# Fitting a minibinder to the surface of HPr

The binder covers a mostly helical patch of HPr, the phosphocarrier protein of the bacterial phosphotransferase system. Alanines, isoleucines and a methionine give the patch a nonpolar core, with histidine, serine and arginine nearby.

Target sequence: MTEKVIVVKNRAGIHARPAAMIVQTAGRYDSRIFFKKDHEEINAKSIMGVITLGAAYNTEITISADGEDEEDAVNAIARLFETRFEEE

Starting minibinder, 93 residues: SEAERARKRQVLREIEEIVALAREELAENGVSPELLRYFDAISRRRLRKLARRLEEEPVEKVMEIYIAAILGFALLAKAVLARHQEEARRASQ

The two are predicted to dock like this:
């Protein structure tokens, strides 16, 4: 299992476009991938889960993945956050 | 303006994408054709109302409308999944 803490730095937070990008990227990996925020944990491959997580600007999220490609999966998802989903 | 109309069209397309992704997830979870038709009927009605509202409201309201809409569709999908799971549980007892 691989974990990484990231912070939402795009100003609009995780809305429809970032959520779609997360789900599509996560779906490329065989590992199970989860986001944790506060006391909630959601499946990063679920559009319903990612949208309802509702992470705003400056929210901390823990990404975790468990599987053969877990490191690649975490790195790919983290990169989306690091590039601010190509948004301001 | 043209830029404002383009933004409203883009927002509607993004919402439609979320609805499509949610529907796909429901189908992948084995949700019955009856419940999928229920989801589709409500989603289609809500999308028509949303398109009219986006056209009528000033561009300053677009982000607020967008955020409420995507949350509403996600919650609708979760409710449909929950109903499916309850029906499956009852059938197994």
């Amino acid at each position: 299992m691989t974990e990484k803490v990231i912070v939402v730095k795009n100003r609009a937070g995780i809305h429809a476009r970032p959520a779609a990008m997360i789900v599509q990227t996560a779906g490329r990996y065989d590992s199970r991938i989860f986001f944790k925020k506060d006391h909630e944990e959601i499946n990063a491959k679920s559009i319903m889960g990612v949208i309802t997580l509702g992470a705003a600007y400056n929210t901390e999220i823990t990404i975790s993945a468990d599987g053969e490609d877990e490191e690649d999966a975490v790195n790919a998802i983290a990169r989306l956050f690091e590039t601010r989903f190509e948004e301001e | 303006s043209e830029a404002e109309r383009a933004r409203k069209r883009q927002v509607l397309r993004e919402i439609e994408e979320i609805v499509a992704l949610a529907r796909e997830e429901l189908a992948e979870n084995g949700v019955s054709p009856e419940l999928l038709r229920y989801f589709d009927a409500i989603s289609r009605r809500r999308l028509r109302k949303l398109a009219r509202r986006l056209e009528e409201e000033p561009v300053e309201k677009v982000m607020e409308i967008y955020i409420a809409a995507i949350l509403g569709f996600a919650l609708l999908a979760k409710a449909v999944l929950a109903r499916h799971q309850e029906e499956a549980r009852r059938a197994s007892q």

Binder helix 1 brings Ile18, Leu21, Glu25 and Leu26 to this surface, and helix 3 brings Tyr66, Ile70, Ala74, Ala77 and Lys78. All structures and binding effects here are computed, not measured. Each step modifies the baseline, the best design so far.

## The face over HPr Met48 and Ile51

Step 1 changes Leu71 to Phe and Ala74 to Ser, and the predicted effect is negative. In the baseline, Ala74 rests on target Ile51, while Leu71 only grazes target Ile51 and Thr52. A hydroxyl may suit that nonpolar spot poorly, but the variant has no reliable placement to examine.

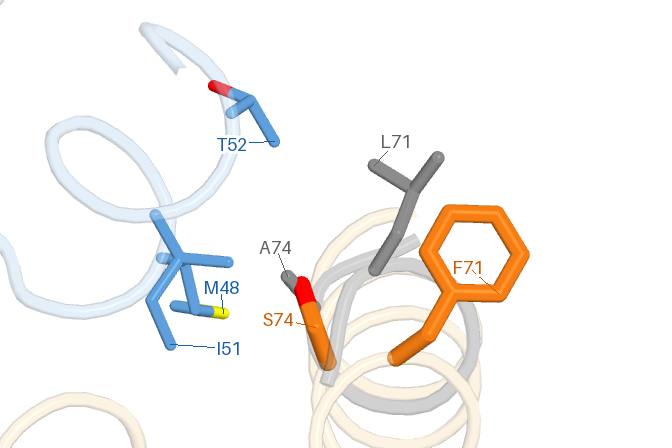
Ala74 to Ser and Leu71 to Phe near target Met48, Ile51 and Thr52, with old side chains gray, new ones orange and target residues blue. The close-ups each come from a single predicted structure, whose polar contacts are dashed; the text follows the consensus of the predictions, so the two can differ.

Step 2 combines Glu17 to Pro, Leu71 to Phe, Ala77 to Leu and Lys78 to Asn, and is predicted to weaken binding. Ala77 and Lys78 both meet target Met48 beforehand; the new contacts are uncertain. Proline, lacking a backbone NH, may also disturb helix 1.

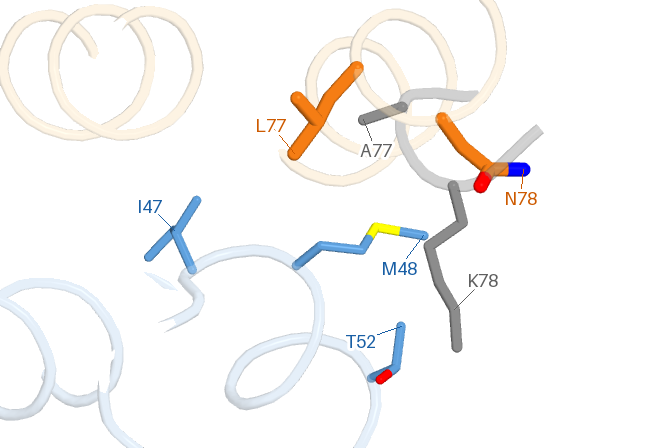
Ala77 to Leu and Lys78 to Asn beside target Ile47, Met48 and Thr52.

## The surface from HPr Ala16 to Ser46

In step 3, Leu21 to Met, Glu25 to Ile, Ile70 to Leu and Lys78 to Trp give a far poorer predicted binder, with no dependable pose. Glu25 normally hydrogen-bonds to target Ser46 and the backbone of target Ile47. An isoleucine side chain can make neither bond, which may contribute.

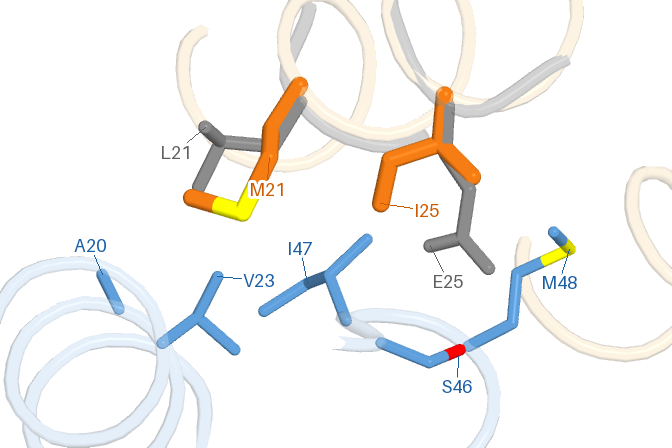
Glu25 to Ile and Leu21 to Met, overlaid on the baseline pose near target Ala20, Ser46 and Ile47.

Step 4, Ile70 to Arg with Lys78 to Tyr, is predicted to diminish binding sharply. Ile70 lies against target Ala16 and Ile51, probably an awkward setting for a long, charged side chain. The model cannot place this variant confidently.

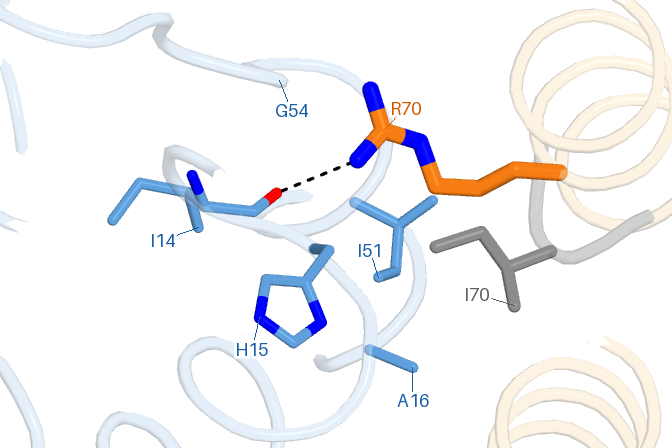
Ile70 to Arg among target His15, Ala16 and Ile51.

With Glu25 to Leu and Ala74 to Tyr, the step 5 variant is much less likely to bind, by the model. Its placement is unresolved, but leucine cannot supply the glutamate's hydrogen bonds, and tyrosine may crowd target Ile51 where a methyl group fits.

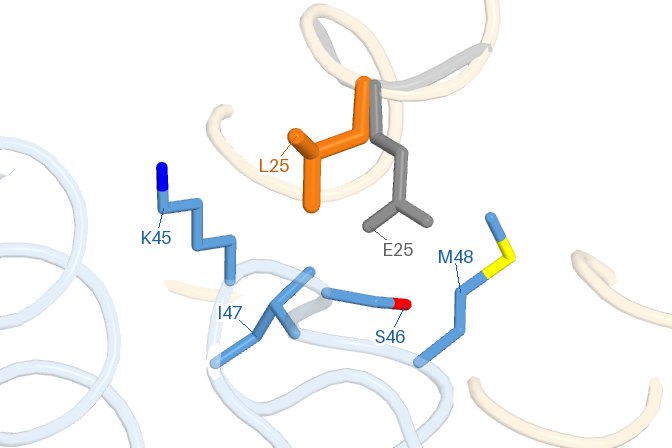
Glu25 to Leu, overlaid on the baseline pose beside target Ser46, Ile47 and Met48.

Step 6 changes Glu14 to Arg, Ile18 to Arg, Glu25 to Gly and Leu26 to Ala, with a strongly negative predicted effect. A charge replaces Ile18, which covers target Ala16, Ile47 and Ile51, and two side chains touching target Met48 shrink. Either could explain why no convincing complex emerges.

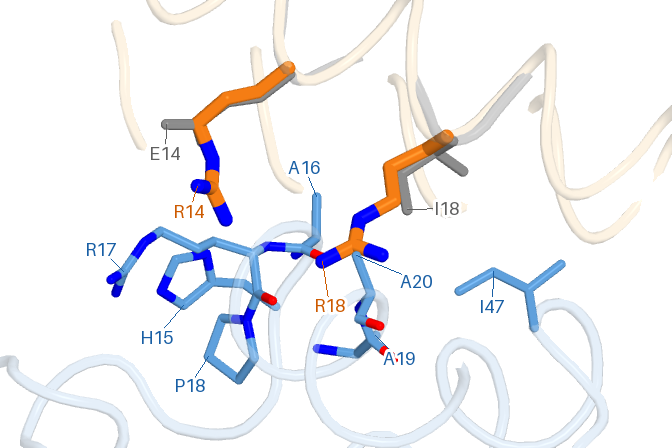
Ile18 to Arg and Glu14 to Arg, overlaid on the baseline pose near target Ala16, Arg17 and Ile47.

Step 7 pairs Glu14 to Asp with Ala74 to Ser and yields a poorer predicted binder, without a trustworthy pose. Glu14 only brushes target Ala16 and Arg17, so suspicion falls again on serine beside target Ile51, although it is never tested alone.

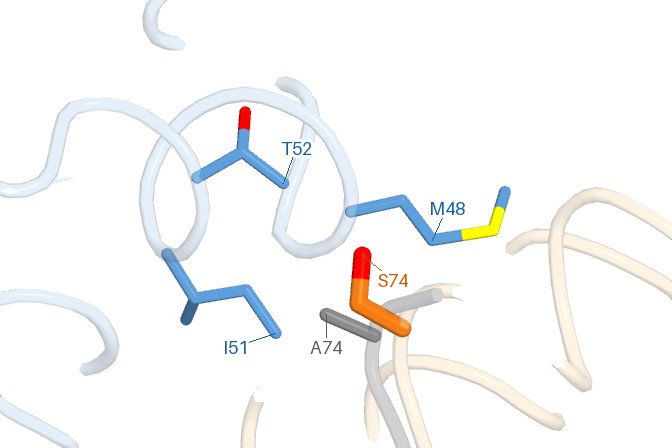
Ala74 to Ser beside target Met48, Ile51 and Thr52.

In step 8, Glu14 to Gln, Glu17 to Phe, Ile18 to Trp and Glu25 to Val are predicted to weaken binding greatly. The new arrangement is uncertain. Tryptophan may overfill the space Ile18 occupies, and valine offers no side-chain hydrogen bond to target Ser46.

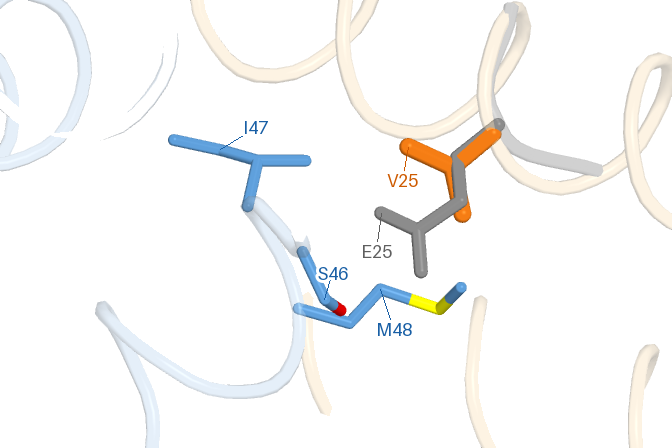
Glu25 to Val, overlaid on the baseline pose beside target Ser46, Ile47 and Met48.

Step 9 changes Ile70 to Thr and Ala77 to Gly, and is predicted to boost binding greatly. Thr70 keeps contact with target Ala16 but not Ile51, and Gly77 only skims target Met48. Binder Ala22, Ile67 and Leu71 now reach target Met48, His15 and Thr52, respectively, although Tyr66 loses its hydrogen bonds to target His15 and the Ala16 backbone. The smaller residues may let the helices settle differently. Both enter the baseline.

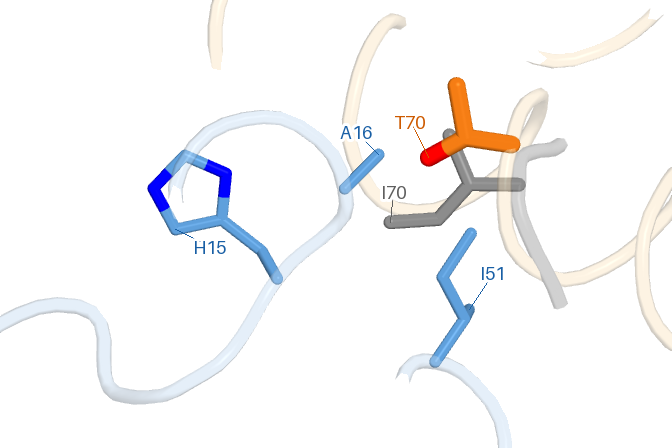
Ile70 to Thr beside target His15, Ala16 and Ile51.

## The edges at HPr Arg17 and Thr52

For step 10, Leu21 to Tyr, Ala22 to Val, Glu25 to Leu and Tyr66 to Phe, the predicted effect is strongly negative. No reliable pose results. Phenylalanine lacks the hydroxyl that bonds to the backbone of target Arg17, and leucine cannot reproduce Glu25's bonds, so two polar attachments are probably lost together.

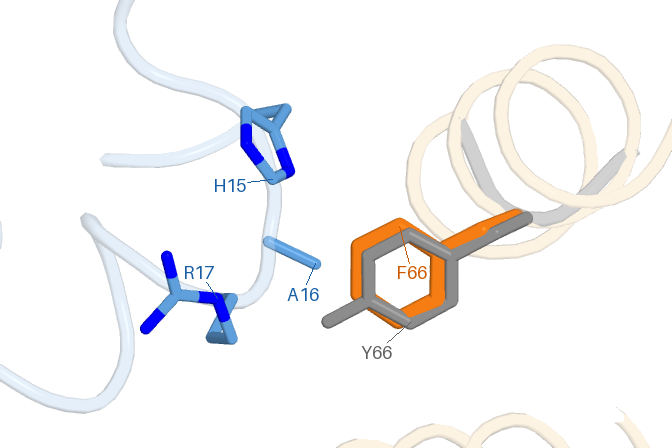
Tyr66 to Phe, overlaid on the baseline pose near target His15, Ala16 and Arg17.

Step 11, Glu14 to Arg with Leu75 to Val, is predicted to strengthen binding, and both changes carry forward. The contacts do not explain why: Arg14 approaches the like charge of target Arg17, Val75 touches target Thr52 less than leucine does, and Tyr66 stops packing against target His15.

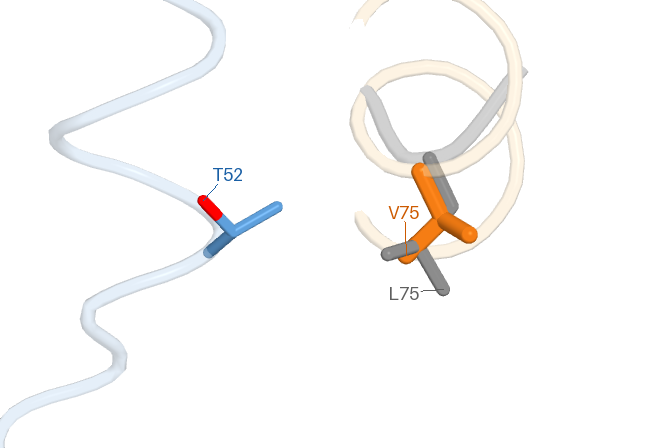
Leu75 to Val beside target Thr52.

Step 12 applies Arg14 to Glu and Gly77 to Ala, leaving the design less likely to bind, by the model. Glu14 meets target Arg17, Ala77 meets target Met48, and Ile18 regains target Ile47 and Ile51. However, target Met48 loses its contact with Ala22 and its backbone hydrogen bond to Glu25. Added packing alone does not guarantee a better prediction.

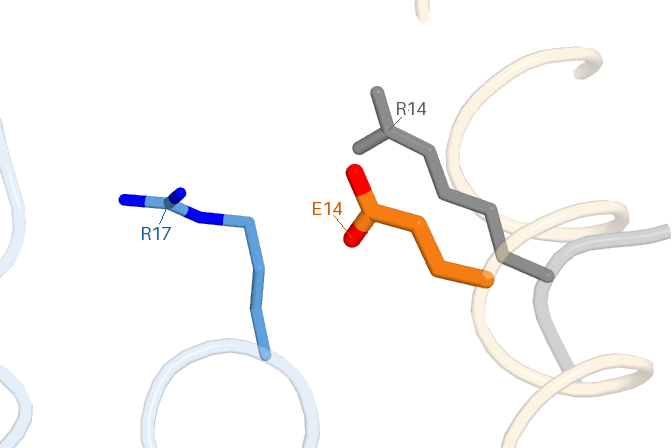
Arg14 to Glu beside target Arg17.

Ile18 to Ser and Leu71 to Ala, in step 13, are predicted to diminish binding. The binder adopts a different pose: position 18 leaves target Ala16 to graze Val23 and Ile47, while position 71 moves from target Thr52 to Ala16. The larger nonpolar side chains may help hold the baseline orientation.

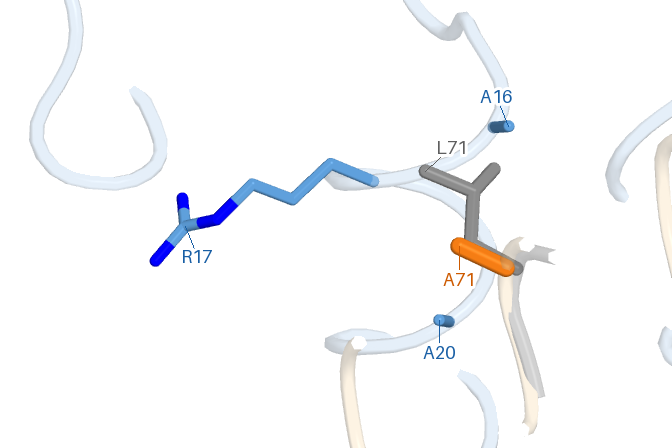
Leu71 to Ala near target Ala16, Arg17 and Ala20, with the old binder overlaid on the new pose.

## Binder helices 1 and 3 across the patch

Step 14 brings Leu21 to Ile, Thr70 to Arg, Leu71 to Arg and Ala74 to Gly, producing a far poorer predicted binder. Its placement is uncertain. Adjacent arginines may fit badly over target Ala16 and Thr52, while glycine removes the methyl group against target Ile51 and may loosen the helix.

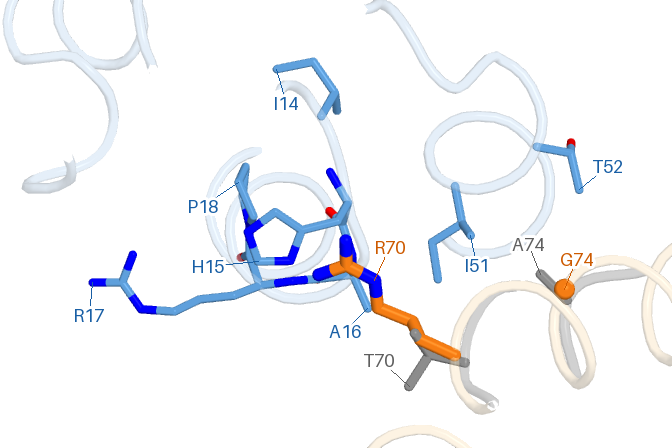
Thr70 to Arg and Ala74 to Gly, overlaid on the baseline pose near target Ala16, Ile51 and Thr52.

In step 15, Ala22 to Gly and Gly77 to Tyr have a large negative predicted effect, and the model settles on no clear complex. Both positions face target Met48. One loses its packing methyl group, and the other gains a ring that may be too bulky.

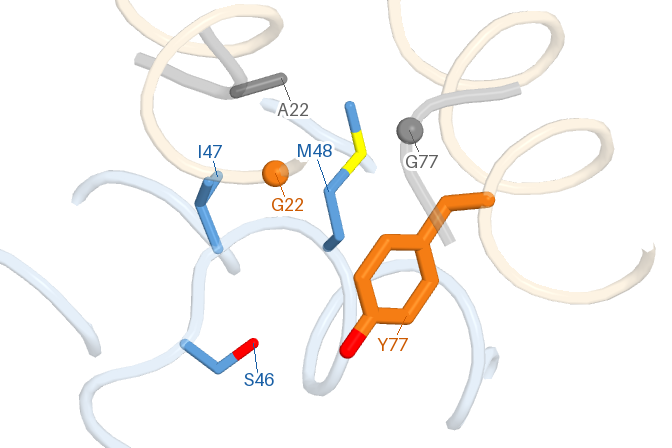
Gly77 to Tyr and Ala22 to Gly around target Ser46, Ile47 and Met48.

Step 16 combines Leu26 to Arg, Tyr66 to Arg, Ala74 to Ile and Lys78 to Arg, and is predicted to weaken binding severely. The old residues cover target Ala16, Met48 and Ile51, with Lys78 also hydrogen-bonding to target Thr52. Extra charge and bulk plausibly disrupt this largely nonpolar fit, though no dependable pose shows how.

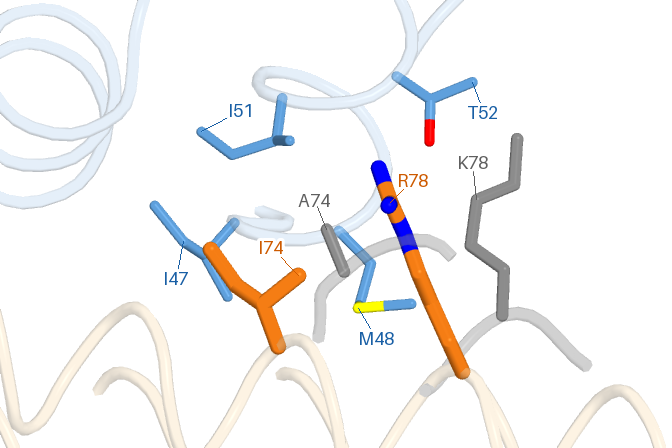
Ala74 to Ile and Lys78 to Arg near target Met48, Ile51 and Thr52.

After Thr70 to Ile and Leu71 to Tyr in step 17, the design is much less likely to bind, by the model. Ile70 recovers contact with target Ile51 and Tyr71 stays on target Thr52, but Tyr66 loses its bond to the target Arg17 backbone. This fits a preference for a smaller residue at 70, though Tyr71 may share responsibility.

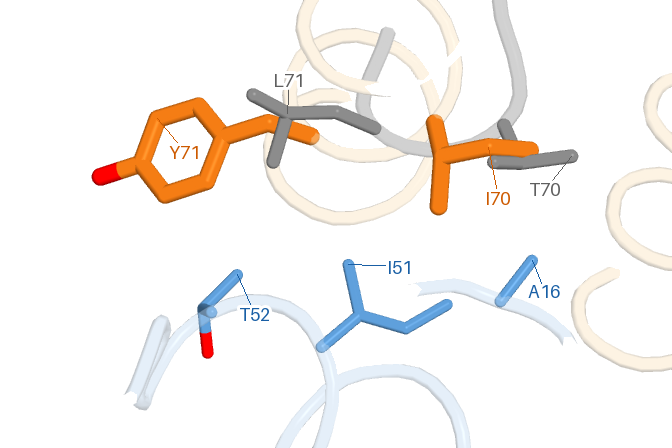
Thr70 to Ile and Leu71 to Tyr beside target Ala16, Ile51 and Thr52.

Step 18, Leu26 to Phe with Met63 to Lys, is predicted to diminish binding greatly. Phe26 still meets target Met48, and position 63 has no steady partner before or after. Ala22 and Lys78 lose target Met48, and Leu71 loses target Thr52. The ring may displace its neighbors, outweighing gains such as a hydrogen bond from binder Glu17 to target Gln24.

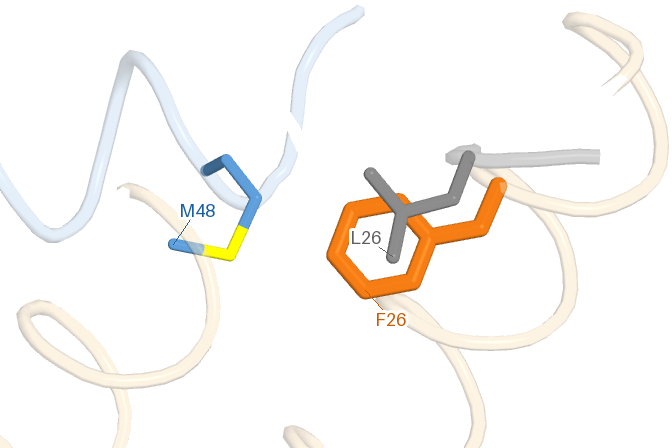
Leu26 to Phe beside target Met48.

Step 19 changes Arg14 to Glu, Glu17 to Thr, Tyr66 to Asn and Gly77 to Ala, and the predicted effect is positive. All four are kept. Asn66 hydrogen-bonds to target His15, replacing tyrosine's contacts with target Ala16 and Arg17, while Thr17 lightly touches target Ala20 and Gln24. Glu14 meets target Arg17, Ala77 meets target Met48, and Ile18 gains target Ala20, Ile47 and Ile51. Because the changes at 14 and 77 are unfavorable by themselves in step 12, the benefit appears to depend on Thr17, Asn66 or both.

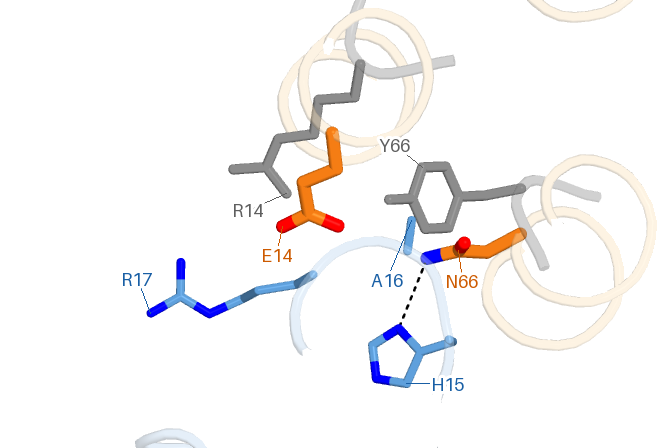
Tyr66 to Asn and Arg14 to Glu beside target His15, Ala16 and Arg17.

## The whole interface

The step 19 design is the best overall and a far better predicted binder than the start. Its net changes are Glu17 to Thr, Tyr66 to Asn, Ile70 to Thr and Leu75 to Val.

Final sequence: SEAERARKRQVLREIETIVALAREELAENGVSPELLRYFDAISRRRLRKLARRLEEEPVEKVMEINIAATLGFAVLAKAVLARHQEEARRASQ

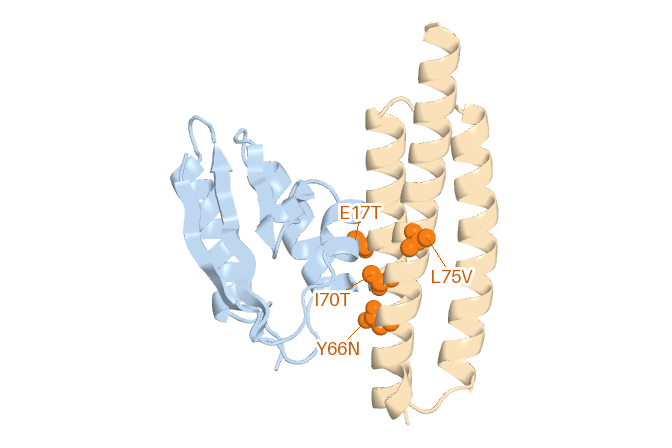
The final complex, with the target pale blue, the binder pale orange and side chains that differ from the start as orange spheres.

On binder helix 1, the predictions favor aliphatic side chains at 18 and 21, covering target Ala20 and Ile47, and a glutamate at 25, bonding to target Ser46 and the Ile47 backbone. Every variant lacking Glu25 fares far worse, though each carries other changes. Glu14 lies against target Arg17, but a preference for either charge there is unproven.

On helix 3, they favor compact residues: threonine at 70 over target Ala16 and Ile51, alanine at 74 against target Ile51, and alanine or glycine at 77 beside target Met48, which Lys78 also covers. At the edge, Met63 rests on target Ala12 and His15, and Asn66 gives that histidine a polar partner.

The predictions argue against bulky groups at 74 and 77, arginine at 18 or 70, and loss of the hydrogen bonds at 25. These preferences are inferred from combined changes, but together they point to a close, uncrowded nonpolar fit bordered by hydrogen bonds.